Student: The target is an ABM domain-containing protein from Chloroflexota: MYSRVISVYAKPGRLEDVKQLIEKSIMPAARRYAGFHYWCQMSSPETNKMMSITLWGNESDMNAFGNKELAQIMTQLQLLIEVDTLAMETFHVDLAADAIPAMIVDQISDAILVSA

The starting binder is a nanobody: QVQLVESGGGVVQTGDSLMLSCTVSGHTSNVNSMGWFRQTPRKQREFVAAINRDGDITIYGNSVKGRFTVSRDNAKNMVYLRMNSLKPEDTAVYFCAVTVGDDGGGLFPHGLDYWGQGTQVTVSS

Modelled complex:
């Protein structure tokens, strides 16, 4: 399992615009990839820093998503972010655990480990 | 391993245009995104422009947007920076840089794997 971590600062006053673009445009695109497992989207309103963590069952789908969907969204996203702060790292996932007890309320959510 | 060599730098006047080139050689099969950065003695290295593997998506630093254009030729393993309407503030050493392997769509100004030695651009007022 692989994780991709992306960080960026939104332009002043644009944090919600970035969140909306991610939720409406790029998160649905990730769901079309069989290797996609999870997306955690985070922000610090005080600093406008944003971070996304995605989990992938295979490196091939993670790379294909990045090379197609992330690249295409940049045409819109670059108007909303400080592009020179954009950074990405990729990790192999070594350990993951559920909260105790598992608080997932439906069957699909029970099969997916939540990072947090 | 890859090597990058910039060329096309020089001394020009305010308002002039200049085109920089960067040749990428060595193990180029995994070269993904390409980009340009610049450095002055008194400031941190500044992101200028980046272009994805397919060449259809570009991003620019705020100070150069609308004036500079990045492009690439994958058959020649080259990346270009056309600089129009040059200002004294554009005076810097310009570096090309590339990522190798997966880079999540290739438009990340940090974490680039290989860098050239740079070419000087000087814009006289």
């Amino acid at each position: 399992m692989y994780s991709r971590v992306i960080s960026v600062y939104a332009k002043p006053g644009r944090l919600e615009d970035v969140k909306q673009l991610i939720e409406k445009s790029i998160m649905p695109a990730a769901r079309r990839y069989a290797g996609f497992h999870y997306w955690c989207q985070m922000s610090s309103p005080e600093t406008n820093k944003m971070m996304s963590i995605t989990l992938w069952g295979n490196e091939s789908d993670m790379n294909a998503f990045g090379n197609k969907e992330l690249a295409q969204i940049m045409t819109q996203l670059q108007l909303l972010i400080e592009v020179d702060t954009l950074a990405m790292e990729t990790f192999h996932v070594d350990l993951a655990a559920d909260a105790i007890p598992a608080m997932i309320v439906d069957q699909i959510s029970d099969a997916i480990l939540v990072s947090a | 391993q890859v090597q990058l060599v910039e060329s096309g730098g020089g001394v020009v006047q305010t308002g002039d245009s200049l085109m920089l080139s960067c040749t990428v050689s060595g193990h180029t099969s995994n070269v993904n995104s390409m980009g340009w950065f610049r450095q002055t003695p008194r400031k941190q290295r500044e992101f200028v422009a980046a272009i994805n593997r397919d060449g259809d998506i570009t991003i620019y630093g705020n100070s150069v947007k609308g004036r500079f254009t990045v492009s690439r030729d994958n058959a020649k393993n080259m990346v270009y920076l056309r600089m129009n309407s040059l200002k004294p503030e554009d005076t810097a050493v310009y570096f090309c840089a590339v990522t190798v392997g997966d880079d999540g769509g290739g438009l990340f100004p940090h974490g680039l794997d290989y860098w050239g030695q740079g070419t000087q651009v000087t814009v006289s007022s």

Where do they meet?

Tutor: Numbering each chain sequentially, the binder's CDR2 lies against the target's helical residues A71, Q72, M74 and Q78. Its CDR3 reaches target I6, L86 and M88, and its framework F47 rests on target V83 and D84. All structures and outcomes here are computed predictions, unverified by measurement.

Student: Binder G111, in CDR3, has no steady target contact. Would you expect G111N to loosen the hold?

Tutor: No, it is predicted to tighten it, so this design becomes the parent sequence for the next replacement. N111 hydrogen-bonds to the backbone of target M88, and that link, which glycine has no side chain to make, may contribute.

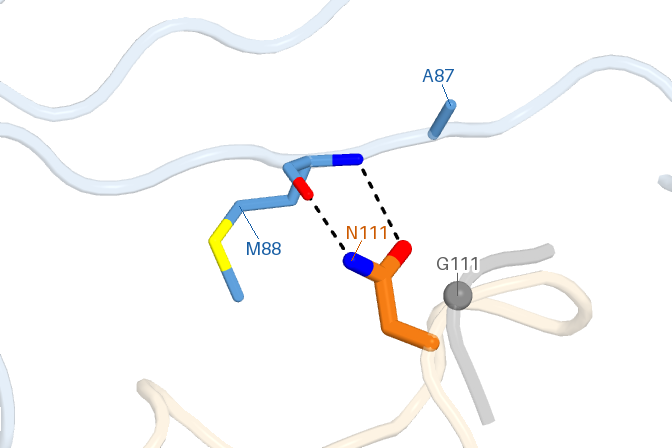
G111N beside target A87 and M88, with the old side chain gray, the new orange and target residues blue. Dashes in these pictures mark polar contacts in a single prediction; the description keeps to bonds found in a majority of the models.

Student: Binder N30 in CDR1 and L112 in CDR3 have no lasting target contacts. Would N30S/L112Y help or hurt?

Tutor: Help, in the model, and both are kept. Neither new residue engages the target, but binder H110 gains a hydrogen bond to the backbone of target L86. The effect may be indirect, and neither replacement can be credited alone.

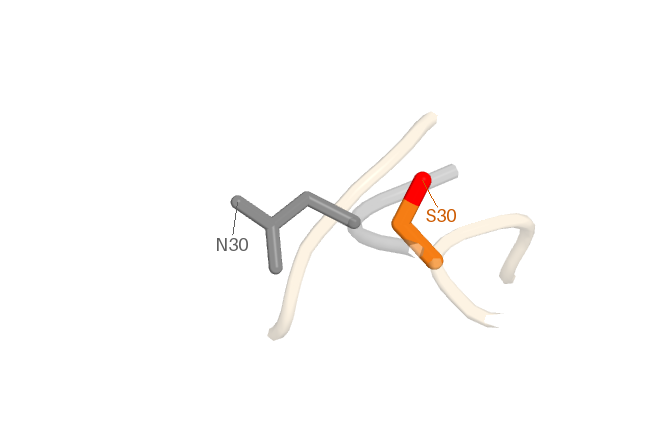
N30S, with no target residue near enough to draw.

Student: Binder D102 hydrogen-bonds to target N67 and, through its backbone, to N63. How would D102K change the interaction?

Tutor: It would likely weaken it, so D102 stays. Lysine lies against target E59 and N63, and binder D103 gains a salt bridge to target R4, but these apparently cannot make up for the lost hydrogen bonds.

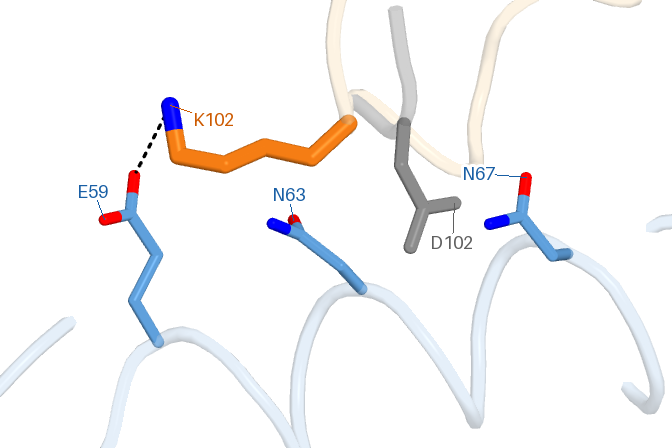
D102K with target E59, N63 and N67.

Student: Binder I57 touches target A71 and Q72, while binder N111 bonds to target M88. Is the interaction likely to be reinforced by I57V/N111T?

Tutor: No, likely left as is, and the parent sequence stands. Valine keeps the same partners. The bonds to target M88 and L86 disappear, while binder D56 gains one to target Q72. Either these changes offset each other or the lost bonds matter little.

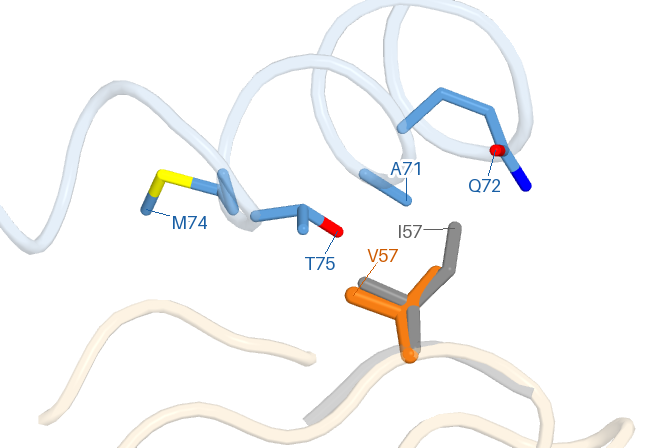
I57V with target A71, Q72, M74 and T75.

Student: Binder P109 rests on target L86. Would you expect P109L to loosen the hold?

Tutor: Yes, the predicted hold loosens, so proline stays. Leucine meets target V83 and D84 instead. Proline's rigid ring may keep CDR3 shaped to fit this target loop.

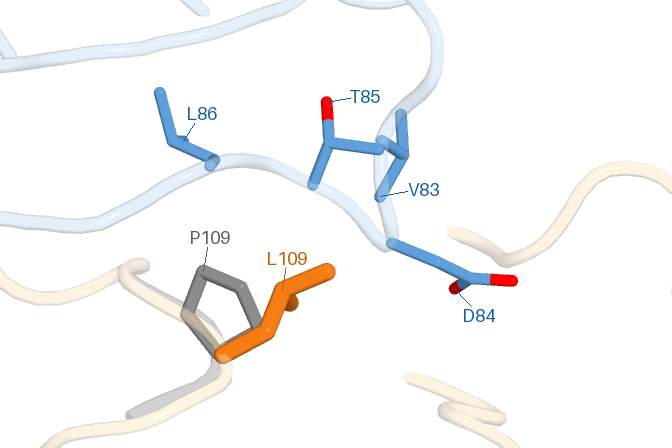
P109L with target V83, D84, T85 and L86.

Student: Binder T99, early in CDR3, has no regular partner on the target. Would T99N help or hurt?

Tutor: Help greatly, by prediction, and it joins the parent sequence. N99 has no partner either, but binder N62 trades a hydrogen bond to target E82 for bonds to the backbones of I81 and V83. Binder D102's backbone also bonds to target N67, while binder I59 loses target M74 and binder H110 loses target L86. The nanobody may settle differently, though the contacts don't explain how.

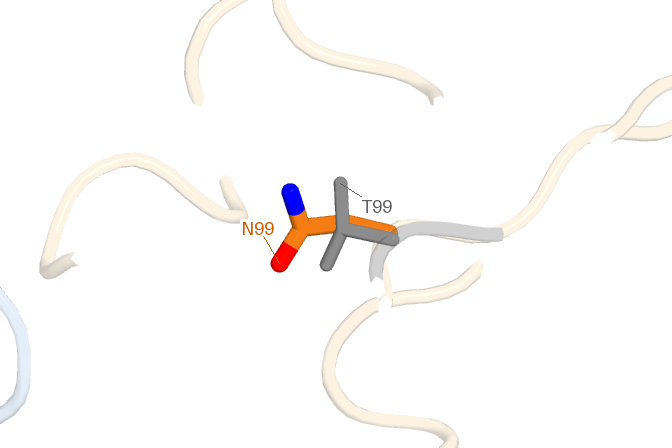
T99N, with no target residue within drawing range.

Student: Binder H110 now hydrogen-bonds to the backbone of target D84. How would H110N change the interaction?

Tutor: It is expected to strengthen it, and is carried forward. N110 sits against target A87 and bonds to the backbone of M88. A compact amide probably fits this strand better than a ring.

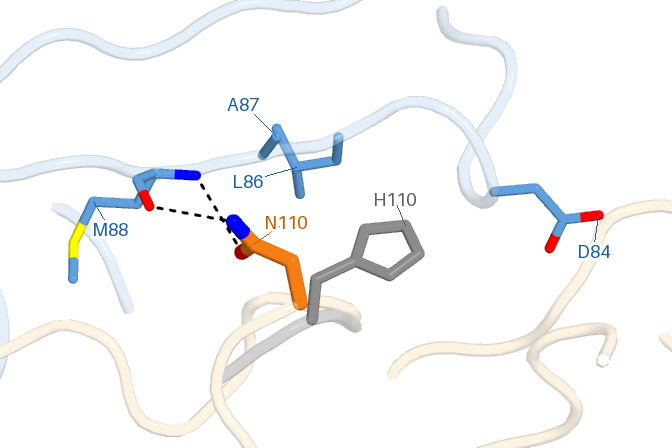
H110N with target D84, L86, A87 and M88.

Student: Binder I57 still touches target A71 and Q72. Is the interaction likely to be reinforced by I57M?

Tutor: No, likely undermined, so isoleucine remains. Methionine keeps only Q72, binder K65 leaves target L79, and binder D102 loses its backbone bond to target N67. A branched side chain, as in isoleucine or valine, may sit better on this helix.

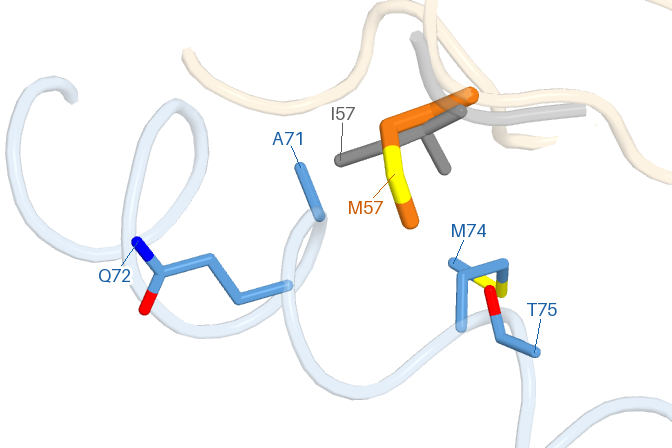
I57M with target A71, Q72, M74 and T75.

Student: Binder T58 hydrogen-bonds through its backbone to target Q78. Would you expect T58S to loosen the hold?

Tutor: No, the modelled hold is about the same, and the parent sequence keeps threonine. Serine makes the same bond, presumably because it needs only the backbone. Next door, binder I59 exchanges target V83 for M74.

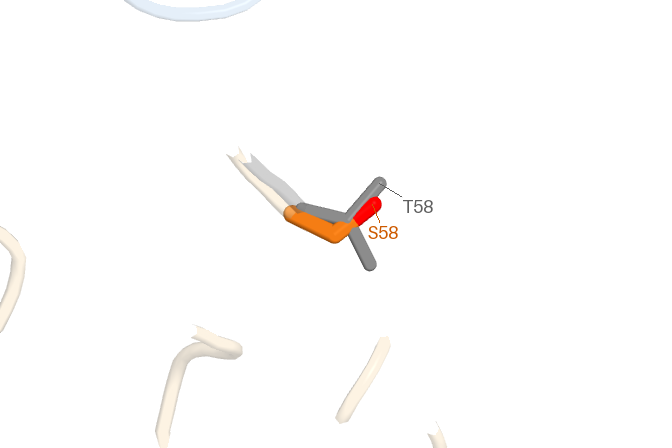
T58S, with no target residue close enough to show.

Student: Binder F108 nestles among target I6, L70, M74, L86, A87 and M88. Would F108L help or hurt?

Tutor: Hurt badly, the model suggests, so it is dropped. Leucine no longer reaches target I6, L70 or M74, and binder N62 loses its bonds to the target backbone. This hydrophobic pocket seems to need the larger ring to fill it.

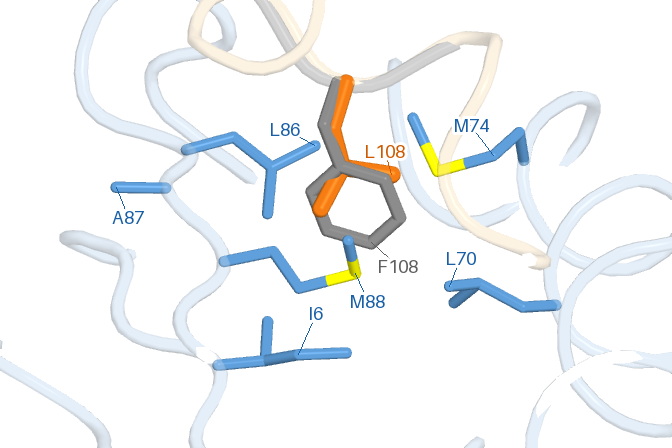
F108L with target I6, L70, M74, L86, A87 and M88.

Student: Binder G104 makes a backbone hydrogen bond to target N67. How would G104R change the interaction?

Tutor: It would likely weaken it, so glycine stays. Arginine finds no stable partner, binder L107 leaves target A71, and binder N62 switches back to target E82. Glycine may permit a loop shape that arginine disfavors.

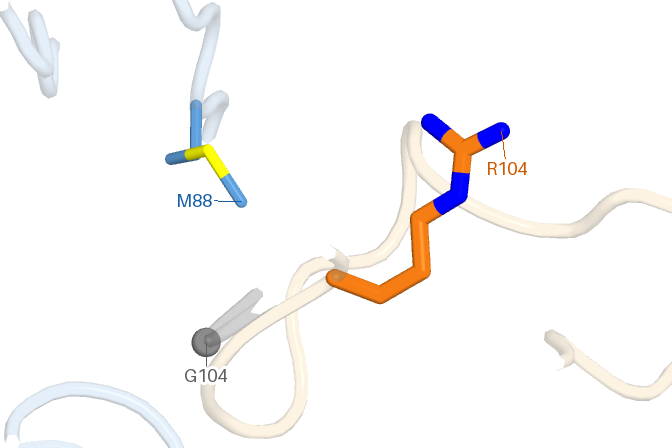
G104R near target M88, with the old binder laid onto the new pose.

Student: Binder I59 touches target Q78 and V83, and binder D103's backbone bonds to target R4. Is the interaction likely to be reinforced by I59S/D103Y?

Tutor: No, likely severely undermined, and neither is kept. The binder cannot be placed reliably, so there are no new contacts to read. Lost hydrophobic packing or tyrosine's bulk could be responsible, but the two cannot be separated.

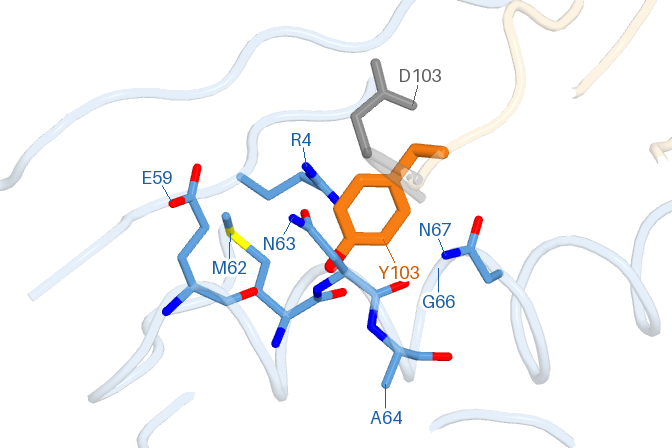
D103Y laid onto the parent's pose, with target residues including R4, N63 and N67.

Student: Binder N110 touches target A87 and bonds to the backbone of M88. Would you expect N110Y to loosen the hold?

Tutor: Yes, the computed hold loosens sharply, so asparagine stays. Tyrosine keeps both contacts and adds packing against target M88, but binder I59 loses target Q78, and binder N62 loses target I81 and V83. The ring may push the rest of the binder out of position.

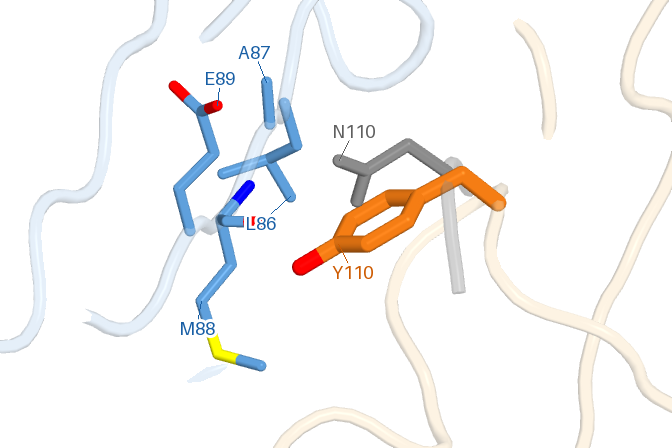
N110Y with target L86, A87, M88 and E89.

Student: Binder L107 leans on target A71 and M74. Would L107A help or hurt?

Tutor: Hurt greatly, by prediction, so leucine is retained. No dependable arrangement of the complex emerges. Alanine is plausibly too short to cover that nonpolar stretch of helix.

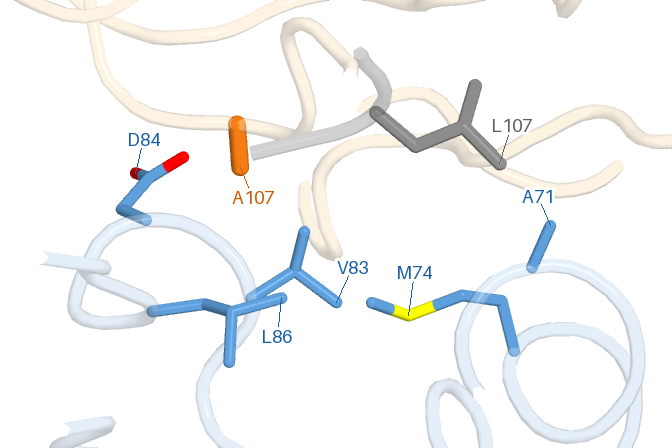
L107A laid onto the parent's pose, with target residues including A71 and M74.

Student: Binder I59 lies against target Q78 and V83. How would I59W change the interaction?

Tutor: It would likely weaken it a great deal, and is set aside. Tryptophan keeps target V83 but swaps Q78 for M74, and binder N62 loses its bond to target I81. It is probably too bulky for the space.

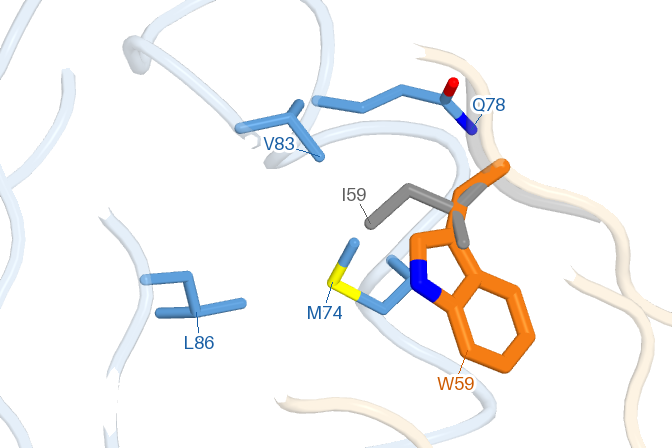
I59W with target M74, Q78, V83 and L86.

Student: Which design comes out best overall?

Tutor: The one carrying N30S/T99N/H110N/G111N/L112Y, predicted to bind far better than the start: QVQLVESGGGVVQTGDSLMLSCTVSGHTSSVNSMGWFRQTPRKQREFVAAINRDGDITIYGNSVKGRFTVSRDNAKNMVYLRMNSLKPEDTAVYFCAVNVGDDGGGLFPNNYDYWGQGTQVTVSS

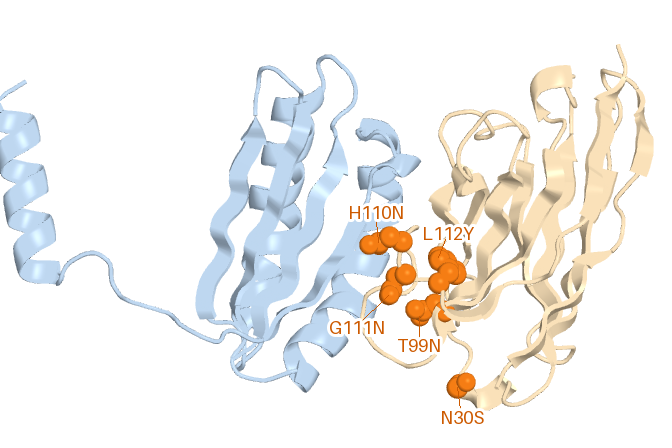
The final complex, with the target pale blue, the binder pale orange and side chains that differ from the start as orange spheres.

Student: So what does this target want from a binder?

Tutor: The predictions favor a closely fitted hydrophobic center: an aromatic ring at binder 108, leucine at 107, proline at 109, and medium-sized branched side chains at 57 and 59.

Around it they favor hydrogen bonds involving backbone atoms. The small amides of binder N110 and N62 reach the target backbone at M88 and at I81 and V83, respectively, while the binder's own backbone at 58 and 102 to 104 meets target Q78, N67 and R4. Binder N99, N111 and the S30 and Y112 pair are favored too, despite having no steady target contact in the final design.

They argue against shrinking binder 107 or 108, placing large rings at 59 or 110, or putting long, flexible side chains at 57, 102 or 104.